# Edits to a nanobody designed against a DUF5666 domain-containing protein

The target was a DUF5666 domain-containing protein from an Acidobacteriota bacterium.

Target sequence: MRRWFTVTLVAVVLGSAINGFAHHSTSYYSKEEKDFVKLTGKVVRWEFRSPHSQLYLEAEDKDGKLVTWRFESTPSAWLLREGVKKDSLAAGDIVTVEGFPIPGQPFAWLGMVTKADGTILRPQRSSATPDWWRP

Starting nanobody (VHH) binder, numbered sequentially along the chain: QVQLQESGGGLVQAGGSLRLSCAVSGIDISDAQMYWYRQAPGKQRELVAIIGSGKMILYADSAKGRFTISRDNTKNTVYLQMDNLKPEDTAVYYCNADRDGVDYWGQGTQVTVSS

All structures and outcomes described here were computed rather than measured, and they remain unverified predictions.

## Trial 1: S53N/G101R

In the starting binder, Ser53 of CDR2 hydrogen-bonded to target Glu60, while Gly101 of CDR3 had no persistent contact. Our calculations indicated that S53N/G101R favored complex formation, and this design became the incumbent.

Asn53 kept a backbone hydrogen bond to Glu60 and reached the backbone of target Asp61 and Lys62. Arg101 hydrogen-bonded to the backbone of target Glu33, Lys34 and Phe36 and lay against Phe36, while binder Gln44 lost contact with target Gly118. Arginine is well suited to donating hydrogen bonds to exposed carbonyls at the end of a short helix, but this trial could not separate the two edits.

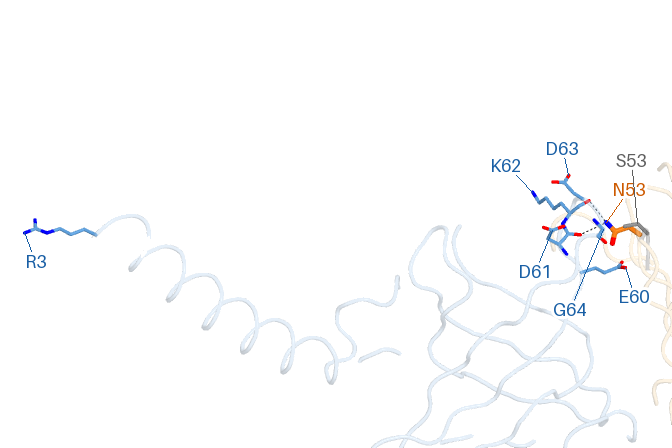
S53N is shown near target Glu60, Asp61 and Lys62, with the old side chain in gray, the new one in orange and target residues in blue. In every panel, a dashed line is a polar contact in that particular model; the description keeps to bonds found in a majority of the models.

## Trial 2: G52N

Binder Gly52, in CDR2, only grazed target Glu60. With G52N in the incumbent, predicted affinity fell sharply, and the edit was discarded.

Asn52 packed against Glu60 and binder Met56 gained contact with target Ala59, but binder Asn53 lost its bond to the target's Asp61 backbone. These modest shifts did not explain so large a drop. A side chain here may have crowded Glu60 or strained a loop shape that suited glycine.

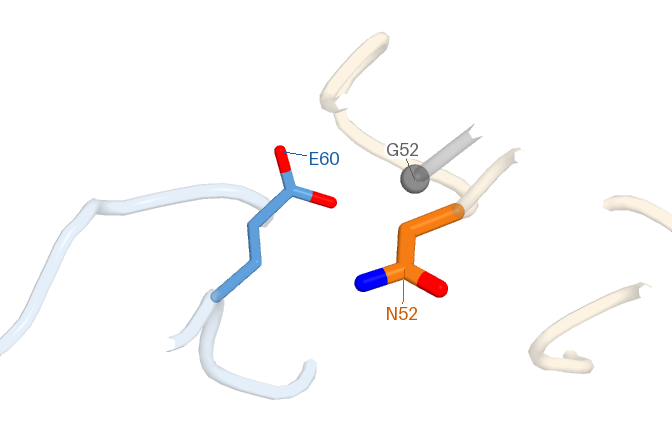
G52N is shown beside target Glu60.

## Trial 3: Y35V

Binder Tyr35, in CDR1, rested against target Thr40 and hydrogen-bonded to it. Introduced into the incumbent, Y35V was a predicted improvement for binding and was carried forward.

Val35 made no lasting contact with the target, so the contacts did not account for the gain. Possibly the smaller side chain let the binder settle more comfortably against the strand carrying Thr40.

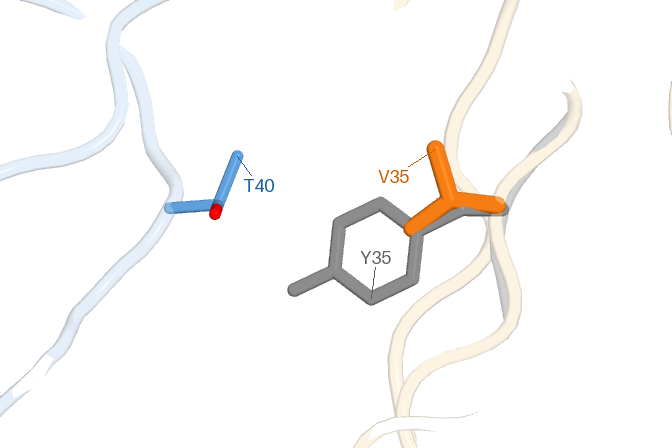
Y35V is shown with target Thr40.

## Trial 4: N53S/R101F

Binder Asn53 hydrogen-bonded to target Glu60, Asp61 and Lys62, and binder Arg101 to the backbone of target Lys34 and Phe36. When N53S/R101F was introduced, modeled binding was greatly weakened, and the incumbent stood.

Ser53 kept only the backbone bond to Glu60, and Phe101 merely brushed target residues Phe36 through Leu39. Binder Gln44 gained a hydrogen bond to the backbone of target Asp117. Phenylalanine cannot replace arginine as a donor to carbonyls, which offered a plausible cause, although both positions had given up polar contacts.

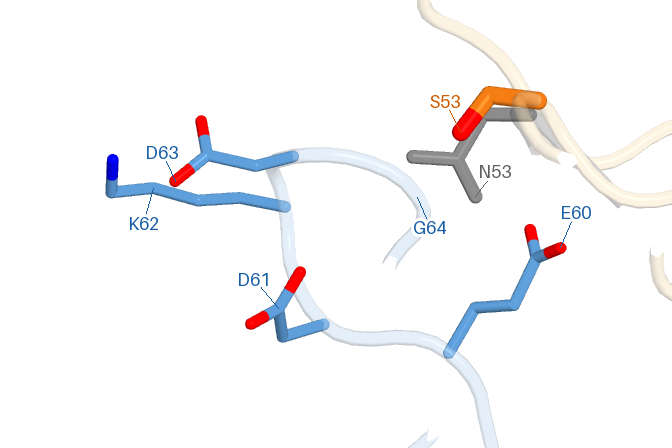
The N53S edit of this pair is shown with target Glu60, Asp61 and Lys62.

## Trial 5: N53K

Binder Asn53, with its bonds to target Glu60 and the backbone of Asp61 and Lys62, was next replaced by lysine. Modeling suggested that, upon N53K, the binder retained about the same affinity. The incumbent kept Asn53.

Lys53 preserved the bonds to Glu60 and Lys62, lost that to Asp61, and packed against target Lys62 and Gly64. The new packing may have offset the loss, or the Asp61 bond may have mattered little.

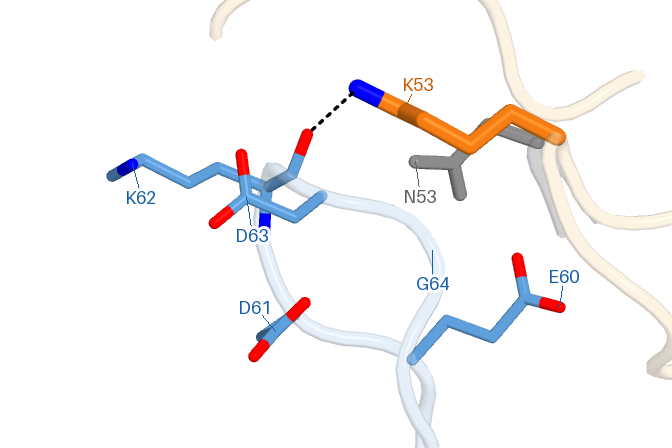
N53K is shown against the target loop from Glu60 to Gly64.

## Trial 6: Y59S

Binder Tyr59, at the end of CDR2, made only marginal contact with target Ile94. Our calculations indicated that Y59S was neutral toward complex formation, and it was not adopted.

Ser59 was similarly peripheral to Ile94. The aromatic ring apparently contributed little to the interface.

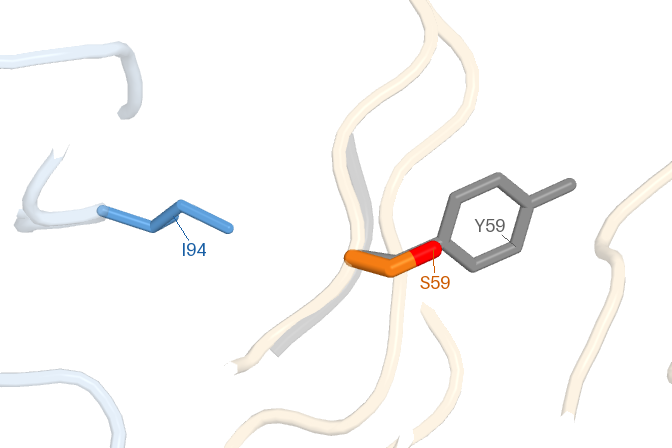
Y59S is shown with target Ile94.

## Trial 7: G54K

Binder Gly54, in CDR2, hydrogen-bonded through its backbone to target Glu60. With G54K, the binder's affinity was predicted to fall, so Gly54 was kept.

Lys54 maintained that bond and added packing against target Asp63 and Gly64, without forming a salt bridge. Glycine readily adopts the backbone angles of tight turns, and the cost of losing that freedom may have outweighed the extra contact.

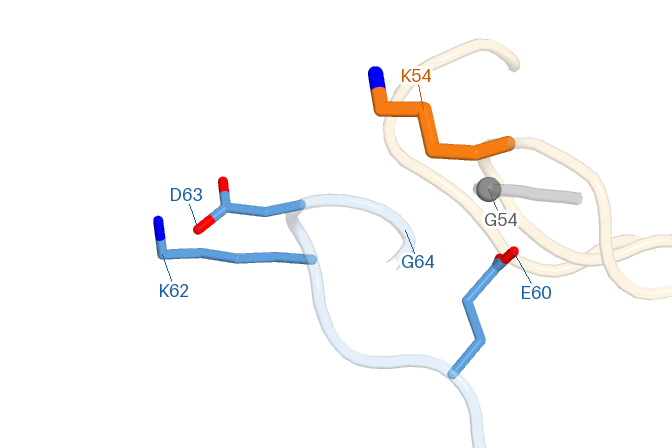
G54K is shown with target Glu60, Asp63 and Gly64.

## Trial 8: N53S/M56Y

Binder Met56, in CDR2, packed against target Glu60 and Leu66 and made a backbone hydrogen bond to Glu60, while binder Asn53 bonded to Glu60, Asp61 and Lys62. In the incumbent, N53S/M56Y was a computed setback for binding and was not retained.

Ser53 bonded only to Glu60. Tyr56 still packed on Glu60 and Leu66 and gained hydrogen bonds to the backbone of target Lys42 and Glu58. However, binder positions 55 and 56 both lost their backbone bonds to Glu60. The rigid ring may have displaced the loop, though the effect of Ser53 was not separated here.

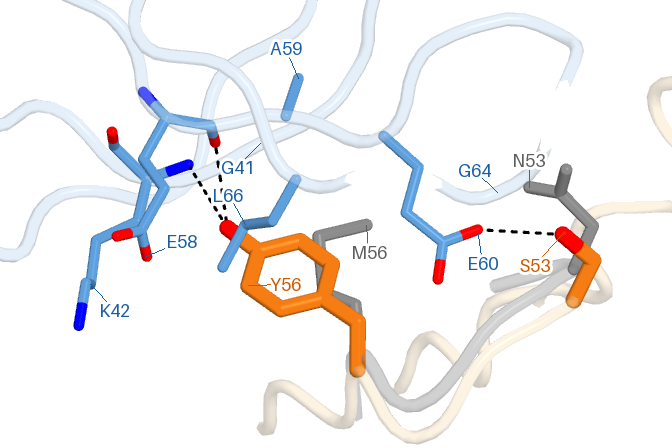
N53S/M56Y is shown with target Lys42, Glu58, Glu60 and Leu66.

## Trial 9: M56R

Binder Met56, which lay against target Glu60 and Leu66, was then changed alone. When M56R was introduced into the incumbent, predicted binding was weakened, and methionine stayed.

Arg56 kept the original contacts and engaged target Glu58 through packing, a salt bridge and a hydrogen bond to its backbone. It also brought a positive charge close to target Lys42, and binder Lys55 again lost its backbone bond to Glu60. Repulsion may have offset the salt bridge, while the loss shared with Tyr56 suggested that larger residues here disturbed the loop's hold on Glu60.

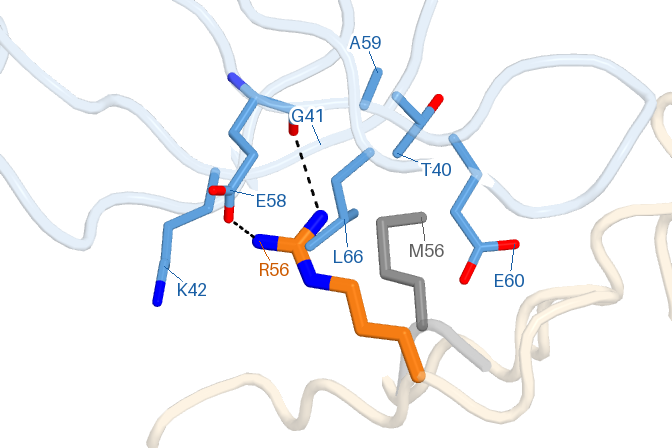
M56R is shown among target Lys42, Glu58, Glu60 and Leu66.

## Trial 10: Y59E

Binder Tyr59, only lightly in contact with target Ile94, was replaced by glutamate. Modeling suggested that, upon Y59E, the binder lost affinity, and the incumbent was unchanged.

Glu59 likewise only skimmed Ile94, leaving no explanation in the contacts. Because serine had been tolerated, the added negative charge was a likelier cause than removal of the ring.

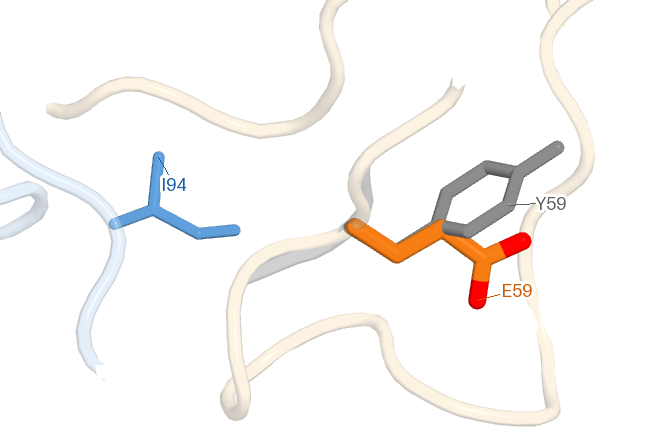
Y59E is shown with target Ile94.

## Trial 11: R101E

Binder Arg101 hydrogen-bonded to the backbone of target Lys34 and Phe36. Our calculations indicated that R101E disfavored complex formation, so arginine was kept.

Glu101 lost these bonds and made only glancing contact with target Phe36, Val37 and Lys38. Like phenylalanine, a charged glutamate has no side-chain donor to offer a carbonyl. This single edit supported the inference that Arg101 helped anchor CDR3.

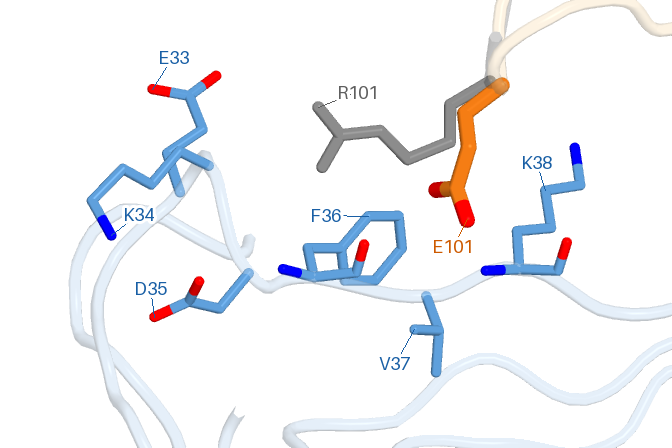
R101E is shown beside target residues Glu33 to Lys38.

## Trial 12: G54P

Binder Gly54, whose backbone bonded to target Glu60, was replaced by proline. With G54P, expected affinity dropped steeply, and the edit was set aside.

The complex could not be modeled with confidence, so no new contacts could be assigned. Proline lacks an amide hydrogen and tightly restricts the backbone, and it probably disrupted both the bond to Glu60 and the turn itself.

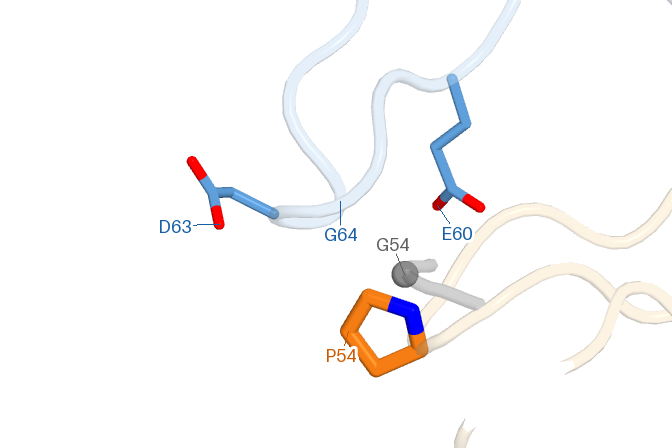
G54P is shown with target Glu60, Asp63 and Gly64.

## Trial 13: N53D

Binder Asn53, bonded to target Glu60 and the backbone of Asp61 and Lys62, was exchanged for the similarly shaped aspartate. Introduced into the incumbent, N53D was a large predicted setback for binding and was not carried forward.

Asp53 kept its backbone bond to Glu60 but lost the others and placed its carboxylate near that of Glu60. Repulsion within this acidic target loop was the likely cause.

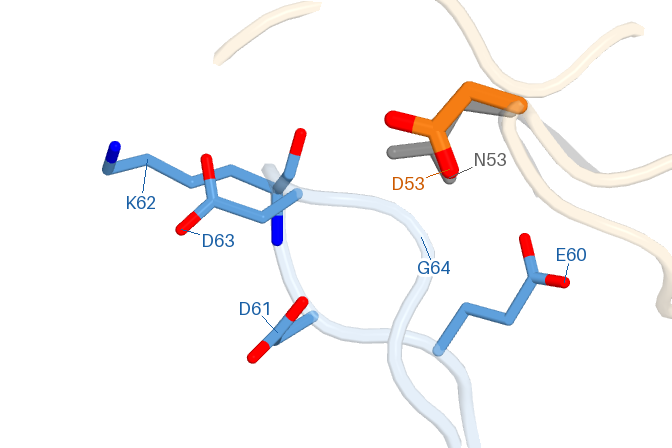
N53D is shown with target Glu60, Asp61, Lys62 and Asp63.

## Trial 14: N53S

Binder Asn53, with the same bonds to target Glu60, Asp61 and Lys62, was returned to serine without any other edit. When N53S was introduced, modeled binding was left essentially unchanged, and the incumbent remained.

Ser53 held only the backbone bond to Glu60, so the bonds to Asp61 and Lys62 appeared dispensable. This pointed to R101F and M56Y as the main liabilities in trials 4 and 8. It also suggested that G101R had supplied most of the gain in trial 1, although that design still carried Tyr35.

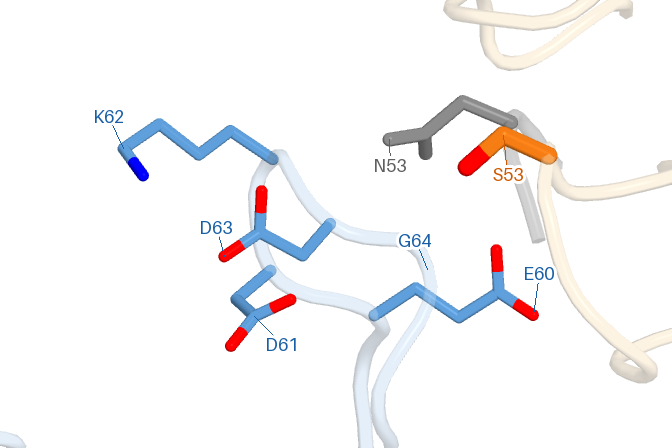
N53S is shown with target Glu60, Asp61 and Lys62.

## Trial 15: D98F

Binder Asp98, in CDR3, had no stable contact with the target. Modeling suggested that, upon D98F, the binder gained affinity, and this design became the incumbent.

Phe98 only grazed target Lys38, and binder Arg101 lost its bond to the backbone of target Phe36. These changes did not explain the gain, which may have arisen indirectly from a different shape or charge of CDR3.

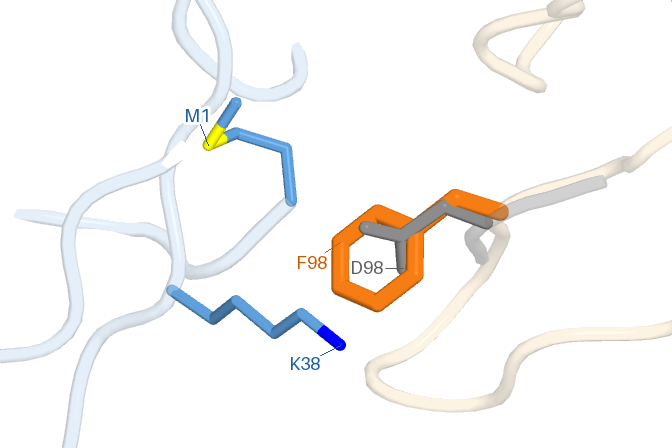
D98F is shown with target Met1 and Lys38.

## Final design and the target's preferences

The best design carried Y35V/S53N/D98F/G101R. It was predicted to bind far better than the starting nanobody, and its interface was modeled with confidence.

Final sequence: QVQLQESGGGLVQAGGSLRLSCAVSGIDISDAQMVWYRQAPGKQRELVAIIGNGKMILYADSAKGRFTISRDNTKNTVYLQMDNLKPEDTAVYYCNAFRDRVDYWGQGTQVTVSS

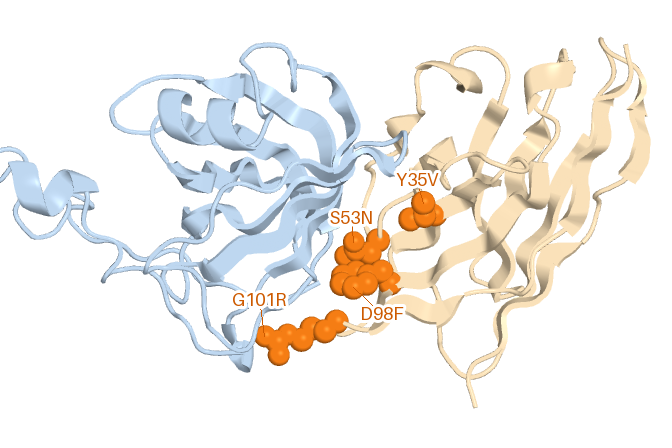
The final complex is shown with the target in pale blue, the binder in pale orange and the side chains that differ from the start as orange spheres.

The predicted interface centered on target Glu60, held by the backbone of binder residues 53 to 56. Around it, binder Met56 packed on target Leu66, Ile50 on target Thr40, and Leu58 on target Gly41, Lys42 and Ile94. In the framework, Glu46 lay against target Asp117, and Leu47 covered target Ile94 and Ala116, with a backbone hydrogen bond to the latter. In CDR3, Arg101 bonded to the backbone of target Glu33 and Lys34, and Asp103 formed a salt bridge with target Lys38. Binder positions 46, 47, 50, 55, 58 and 103 were never varied, so their preferences remained untested.

The predictions favored glycine at binder positions 52 and 54, flexible methionine at 56, and arginine at 101 as a donor to the target backbone. Position 53 accepted asparagine, serine or lysine, and position 59 tyrosine or serine. Valine at 35 and phenylalanine at 98 were also favored, for reasons the contacts left unclear. The predictions argued against acidic residues at 53, 59 and 101, phenylalanine at 101, proline at 54, and added bulk at 52, 54 or 56, even where that bulk created new contacts.